# Reading a Charged and Greasy Surface, One Mutant at a Time

Start with a tryptophan. It sits on a helix of our target, a large aromatic side chain at a surface where a binder can reach it. Around it the site is mixed: greasy patches of isoleucine and alanine, with lysine, arginine, aspartate and glutamate close by. A good partner has to satisfy both characters at once.

The target is a DUF86 domain-containing protein from Hyphomicrobiaceae, and the sequence shown may be one domain of it.

Target sequence: MKAMKDVLIPLHDILSEIEFLHSIRDRSTFEQFKASSSDLRAAAYSVMVISEAVRRIPEDWLAEYPATPWHAIRSIGNKLRHEYQRVSEAILWGIIADSAVELEVTLRDMLGKRART

The binder is a minibinder of 87 residues.

Starting binder sequence: MSEEEEEELEELIEEFEELLEELPPGDDDEEYEAAFEALVKEAEEAEDPEDILEDIELLIEFFAAKVERKKEEYRRRLRRRRRRRRR

The two are predicted to dock like this:
Amino acid sequence: MKAMKDVLIPLHDILSEIEFLHSIRDRSTFEQFKASSSDLRAAAYSVMVISEAVRRIPEDWLAEYPATPWHAIRSIGNKLRHEYQRVSEAILWGIIADSAVELEVTLRDMLGKRART
Amino acid sequence: MSEEEEEELEELIEEFEELLEELPPGDDDEEYEAAFEALVKEAEEAEDPEDILEDIELLIEFFAAKVERKKEEYRRRLRRRRRRRRR
């Protein structure tokens, strides 16, 4: 029971960060997002947290969702960790405005399957 | 931008446009289009677009994932419509 709960922590961490990204998307246009240094930094941080949490998900669980871009999620997090300024505001917007919604669908399906055990 | 980088950008634009054509009827990709357009403009204006081209490649990976999910949803809708009897 506790071991199963611990393995689900990365899924909950990702979903929590996605909810935060939704708050940025919901209060911003693309132009407002680009003009907000605080929102840019917050979005970058949340994307890095999501990317890191994905590394803690069992590989056989990820393999059940081959359409989800796990490579891109890891890659963007890696770029952000090394140098935030090398990542365009535009891709961060694409992630928070749309990609995060897609990832949420995947993570909620994964969590639903694993919570039944 | 070098000739090689110009060619790479052209290939990325074609790839994104092909994905747009694959989206099922009624789906909206407005936010990906806005992000893509901005990145292309950044790449065309940059002296060294390597990091921007990498971002475009990643955006395409994210968009391709959305397109595949939408295609699966559309195919499921068609299967449900086929099961309906004619009036």

That tryptophan is the target's W93. In the starting design, two binder helices cover the site. On helix 2, E31 hydrogen-bonds to W93, Y32 meets D98 and S99, and L39 rests on A90. On helix 3, D51 pairs with R86, D54's longer relative E54 and D55 both pair with K79, L58, L59 and F62 cover greasy ground, and K66 and R69 answer the acids D98 and E102.

Every structure and every binding outcome here is a computer estimate based on the modelled interface; nothing has been measured at the bench. Each mutant is compared with the baseline, the best design so far, and replaces it only if predicted binding improves.

## 1. E42Q, E54D, F62Y and R69L

This mutant carries four substitutions: E42Q on helix 2, and E54D, F62Y and R69L on helix 3. Predicted binding is greatly reduced, so the starting design stays the baseline. There, E42 hydrogen-bonds to the target's S88, E54 forms a salt bridge with K79, F62 covers P69, A72, I73, I95 and S99, and R69 pairs with E102. The model finds no dependable placement for the mutant, so its new contacts can't be read. One likely contributor is R69L, since leucine has no charge to offer E102, but four changes at once leave the blame shared.

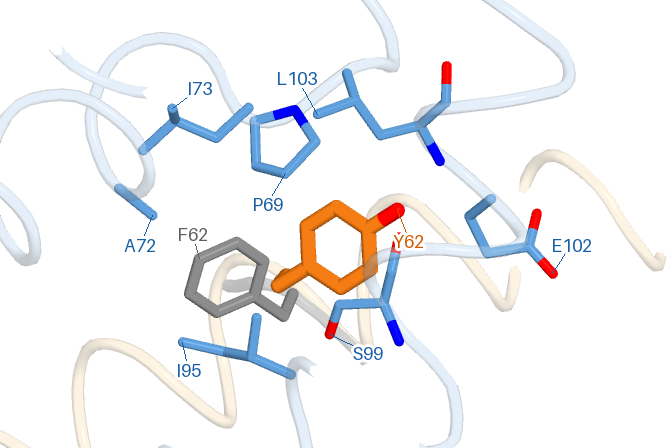
The F62Y substitution laid onto the earlier design's pose, with the old side chain in gray, the new one in orange, and target residues including P69, A72, I73, I95 and S99 in blue. Throughout, dashed lines are the polar contacts of just the one model drawn; some don't hold up in repeat predictions, and the text doesn't count them.

## 2. D51S and A65G

Two substitutions on helix 3 come next, D51S and A65G, and predicted binding is improved. This mutant becomes the baseline. The old D51 makes a salt bridge with the target's R86, and its backbone hydrogen-bonds to K79. S51 gives up the salt bridge but keeps the backbone bond, while its side chain hydrogen-bonds to K79 and to the backbone of R86. At the other site, A65 rests on P69, whereas G65 only grazes A67. Perhaps the small, polar serine suits this edge by reaching two partners, though the pair was never separated.

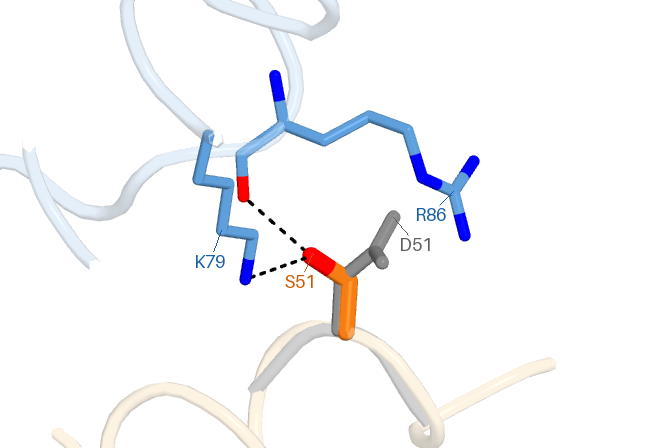
The D51S substitution beside target residues K79 and R86.

## 3. D55Q and I60T

Here D55Q and I60T, both on helix 3, leave predicted binding essentially unchanged, and the baseline stands. D55 forms a salt bridge with the target's K79, hydrogen-bonds to the backbone of S88 and touches I91. Q55 loses the charge but lies along K79, V87 and I91, and hydrogen-bonds to the backbones of R86 and S88. Residue 60 has no steady target contact in either form. The likely reading is a fair trade: glutamine is uncharged but still polar, so hydrogen bonds can stand in for the salt bridge.

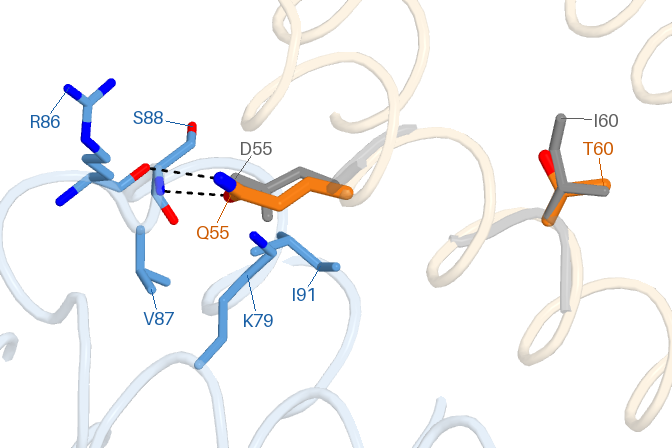
The D55Q and I60T substitutions, with target residues K79, R86, V87, S88 and I91.

## 4. E31L, E42S, D48Q and G65A

With E31L and E42S on helix 2, D48Q in a loop and G65A on helix 3, predicted binding falls sharply. The baseline is kept. L31 still rests on the target's A97 but loses the hydrogen bond to W93, and S42 no longer holds S88. Position 48 touches nothing steadily before or after. A65 regains its contact with P69, which evidently isn't enough to rescue this combination. A plausible cause is the loss of polar groups along helix 2, as leucine can't hydrogen-bond through its side chain.

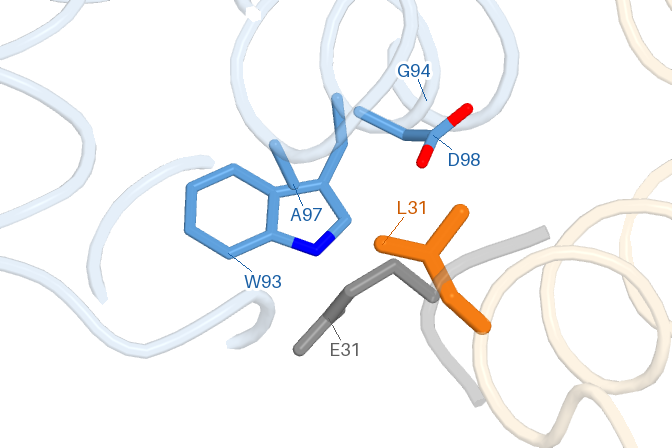
The E31L substitution near target residues W93, G94, A97 and D98.

## 5. D55A and R69W

D55A and R69W change two charged positions on helix 3, and the result is a large drop in predicted binding. The baseline doesn't move. Before the change, D55 pairs with the target's K79 and R69 with E102. Afterwards the model can't settle on a pose, so what A55 and W69 would touch is unknown. The inference is simple: both substitutions remove a charge that faces an opposite one on the target. Which loss matters more, this mutant can't say.

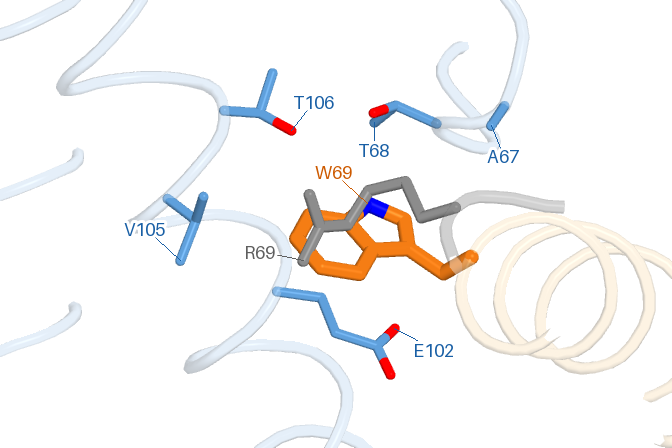
The R69W substitution near target residues A67, T68, E102, V105 and T106.

## 6. L39H, L58I, F62Y and K70R

This mutant combines L39H on helix 2 with L58I, F62Y and K70R on helix 3. It fares far worse than the baseline in predicted binding, and is set aside. L39 sits against the target's A90, L58 fills in over A72, S75 and I76, F62 spans P69 to S99, and K70 merely brushes E102. No trustworthy pose emerges for the replacements. Histidine is more polar than leucine and may be a poor match for A90, but the other three changes cloud that reading.

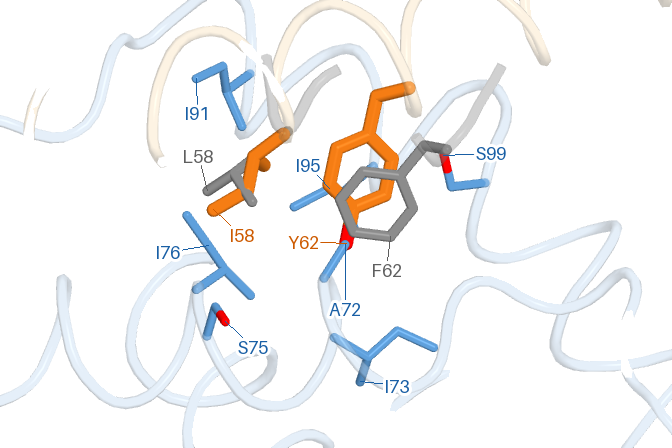
The F62Y and L58I substitutions around target residues A72, I73, S75, I76, I91, I95 and S99.

## 7. Y32W and E42Q

Both changes, Y32W and E42Q, fall on helix 2. Predicted binding is reduced, plainly though not drastically, and the baseline remains. Y32 touches the target's D98 and hydrogen-bonds to S99; W32 reaches G94 as well as D98, and its hydrogen bond now goes to D98. Q42 only skims S88, where E42 hydrogen-bonds. Elsewhere E31 leaves A97, A38 leaves F30 and L39 leaves A90. The larger tryptophan probably gains contact locally while helix 2 as a whole loses it.

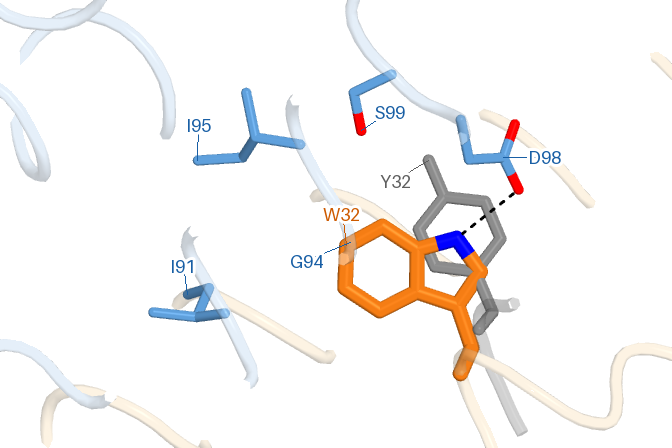
The Y32W substitution beside target residues I91, G94, I95, D98 and S99.

## 8. L59Q and E61A

L59Q and E61A sit close together on helix 3, and with them predicted binding is greatly reduced. The baseline is retained. L59 rests on the target's I91, while Q59 scarcely meets I91 and G94. E61 hydrogen-bonds to H71 and lies against A72; A61 has only glancing contact with P69, H71 and A72. The mutant seems to place a polar group where the target is greasy and a greasy one where it is polar, a double mismatch whose halves can't be weighed separately.

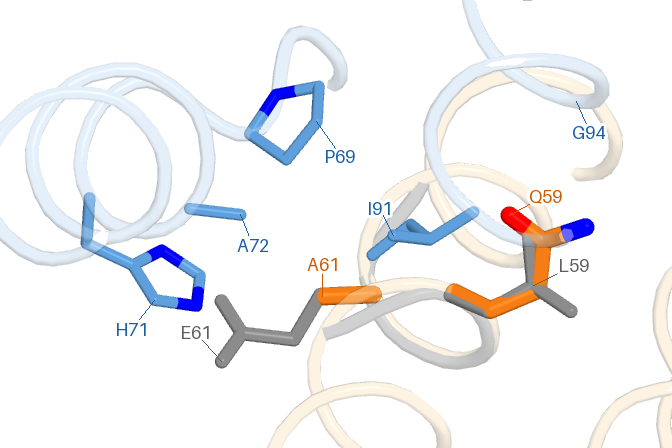
The E61A and L59Q substitutions near target residues P69, H71, A72, I91 and G94.

## 9. E31D and I52V

E31D on helix 2 and I52V on helix 3 are both conservative, and predicted binding is unchanged to any useful precision. The baseline carries on. D31 keeps its contact with the target's A97 but not the hydrogen bond to W93, and it now lies near the like-charged D98. Position 52 has no steady contact either way. So the bond to W93 may be helpful without being decisive, since an acid one carbon shorter does about as well here.

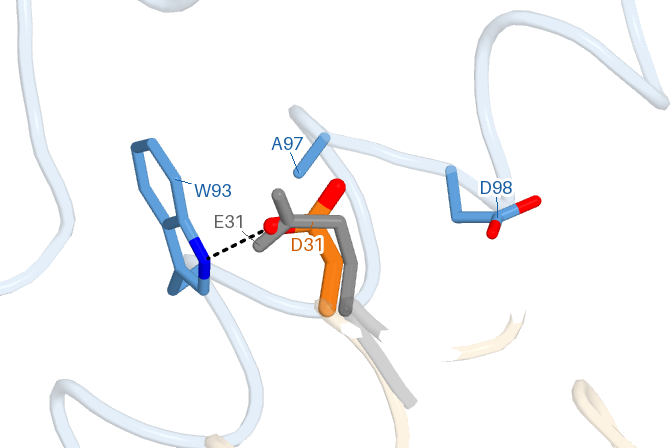
The E31D substitution near target residues W93, A97 and D98.

## 10. A35L, D55Y, E61N and G65N

A35L on helix 2 joins D55Y, E61N and G65N on helix 3, and predicted binding drops by a large margin. The baseline holds. The whole pose shifts. L35 gains contact with the target's A90 and G94, but Y55 touches I76 and I91 without the salt bridge to K79, N61 turns from H71 and A72 to P69, and N65 only grazes its neighbors. Tyrosine carries no negative charge to offer K79, which may matter, though the shift blurs any single cause.

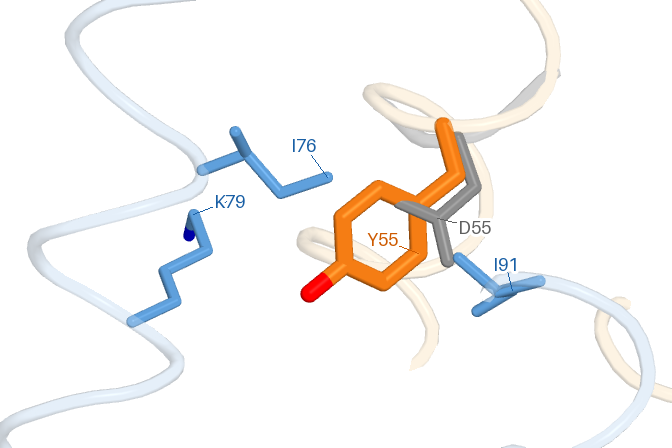
The D55Y substitution, with the old binder laid onto the new pose, near target residues I76, K79 and I91.

## 11. L39R, E42D, E54A and L59R

Two leucines and two acids change in this mutant: L39R and E42D on helix 2, E54A and L59R on helix 3. The computed outcome is much reduced binding, and the baseline is untouched. L39 covers the target's A90, L59 covers I91, E42 bonds to S88 and E54 pairs with K79. The mutant has no reliable pose to compare. Charged arginines facing an alanine and an isoleucine are a likely problem, compounded by alanine's lack of charge at K79, but the shares can't be divided.

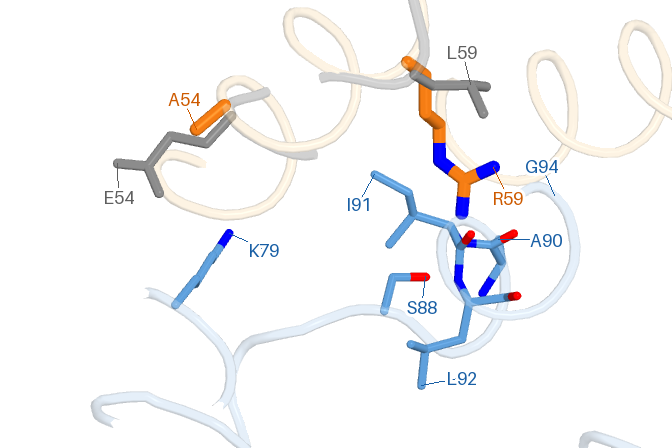
The E54A and L59R substitutions laid onto the earlier design's pose, near target residues K79, S88, A90, I91, L92 and G94.

## 12. A35L and D55M

A35L returns on helix 2, now with D55M on helix 3, and once more predicted binding is far below the baseline, which stays. L35 lies against the target's F30 and A90. M55 touches I76, K79, V87 and I91, a broader greasy contact than D55 makes, yet the salt bridge to K79 and the hydrogen bond to the backbone of S88 are gone. Presumably methionine's extra contact doesn't repay those polar losses, although A35L may share the blame.

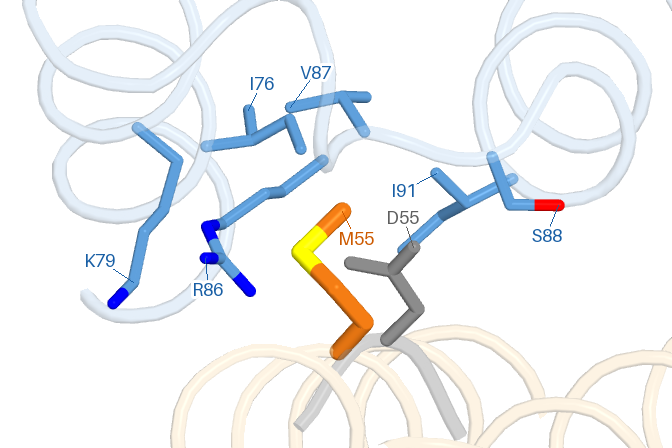
The D55M substitution near target residues I76, K79, R86, V87, S88 and I91.

## 13. D27V, Y32M, D55Q and F62L

D27V lies in a loop, Y32M on helix 2, and D55Q and F62L on helix 3. Predicted binding is improved, and this mutant becomes the baseline. V27, like D27, has no steady contact. M32 keeps the target's D98 but drops the hydrogen bond to S99. Q55 again lies along K79, V87 and I91 and bonds to the backbones of R86 and S88. L62 touches A72, I76 and S99, giving up P69, I73 and I95. Contact lists alone don't explain the gain; smaller, flexible greasy side chains may simply fit better, but no change is isolated.

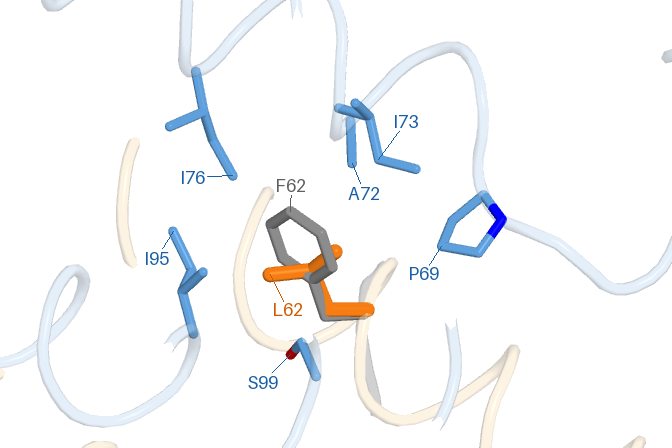
The F62L substitution among target residues P69, A72, I73, I76, I95 and S99.

## 14. I52M and E54K

I52M and E54K are both on helix 3, and together they leave predicted binding greatly reduced. The baseline stays put. M52 brushes the target's R86, much as I52 does. The bigger change is at 54, where E54 lies against K79 and pairs with it, while K54 has no steady contact at all. A positive lysine facing another lysine should repel it, which is the likeliest reason, with I52M not formally excluded.

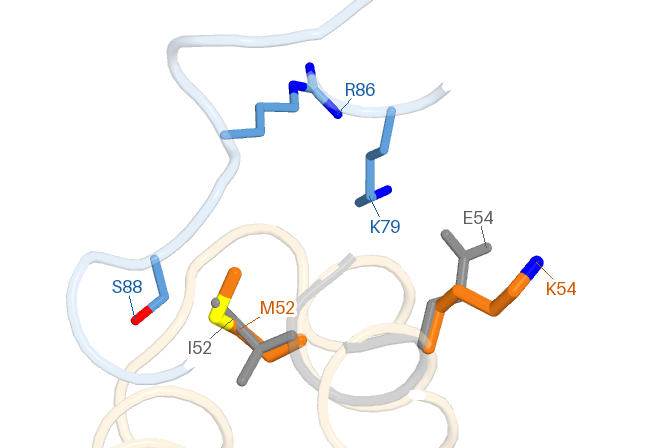
The I52M and E54K substitutions near target residues K79, R86 and S88.

## 15. M32Y, A35M, Q55D and L62F

Three of these substitutions, M32Y, Q55D and L62F, restore earlier residues; the fourth, A35M on helix 2, is new. Predicted binding is much reduced, and the baseline remains. Y32 regains its hydrogen bond to the target's S99, D55 its salt bridge to K79, and F62 its broad contact from P69 to S99. M35 reaches W93 and G94. Meanwhile E31 loses A97, K66 loses its packing on E102, and R69 loses V105. Extra bulk at 35 may disturb its surroundings, but the restored residues could contribute too. More contacts at one spot evidently don't guarantee a better whole.

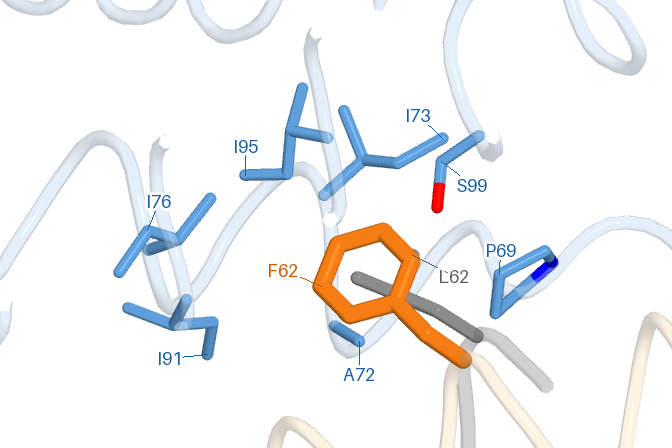
The L62F substitution among target residues P69, A72, I73, I76, I91, I95 and S99.

## 16. E31W, L58E, L62H and R69K

E31W on helix 2 comes with L58E, L62H and R69K on helix 3, and predicted binding is greatly reduced. The baseline is kept. E31 bonds to the target's W93, L58 covers A72, S75 and I76, L62 touches A72, I76 and S99, and R69 pairs with E102. The mutant's pose is too uncertain to interpret. A negative charge at 58, against A72 and I76, is a reasonable suspect, but it has three companions.

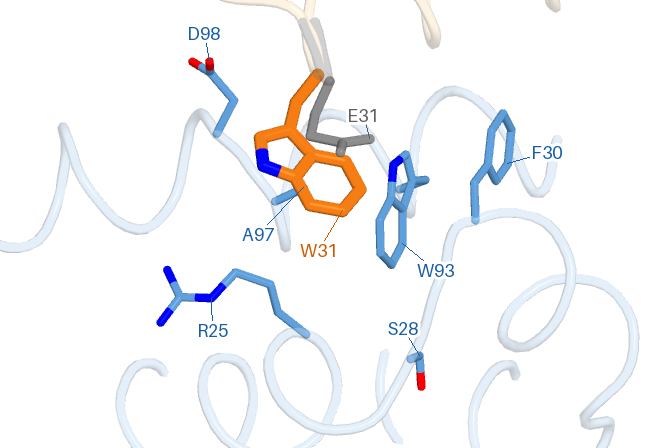
The E31W substitution laid onto the earlier design's pose, near target residues R25, S28, F30, W93, A97 and D98.

## The best design

The best design overall is the mutant from trial 13. It differs from the start by D27V, Y32M, D51S, D55Q, F62L and A65G, and its predicted binding is far better than the starting design's.

Best binder sequence: MSEEEEEELEELIEEFEELLEELPPGVDDEEMEAAFEALVKEAEEAEDPESILEQIELLIELFAGKVERKKEEYRRRLRRRRRRRRR

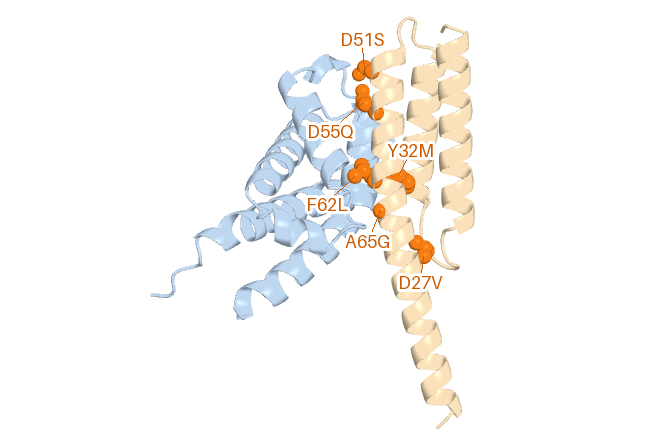
The whole final complex, with the target in pale blue, the binder in pale orange, and the side chains that differ from the start as orange spheres.

## What this target wants from a binder

The predictions favor a binder that matches greasy to greasy and charge to opposite charge. Leucines at 39, 58 and 59 cover A90, I91, A72 and I76, and every mutant that replaces one of them does far worse, always in company. At 62, leucine appears in the best design, while tyrosine and histidine occur only in mutants that fare much worse.

Near K79, the predictions favor keeping E54; aspartate, alanine and lysine there all accompany large losses. Position 55 wants a polar side chain: glutamine holds its own, while alanine, tyrosine and methionine come with steep drops. Serine at 51 looks promising, though it arrived with A65G.

At the acidic end, R69 suits E102, and even lysine there appears in a much weaker mutant. On helix 2, E42 is best kept for S88. Position 31 tolerates aspartate, but leucine and tryptophan appear only in poor company. Methionine at 32 is part of the best design, and tryptophan is part of a weaker one. Position 35 is best left as alanine, since leucine and methionine there always accompany large losses.

Most of these lessons come from changes made together, so they are leads to test singly, not settled rules.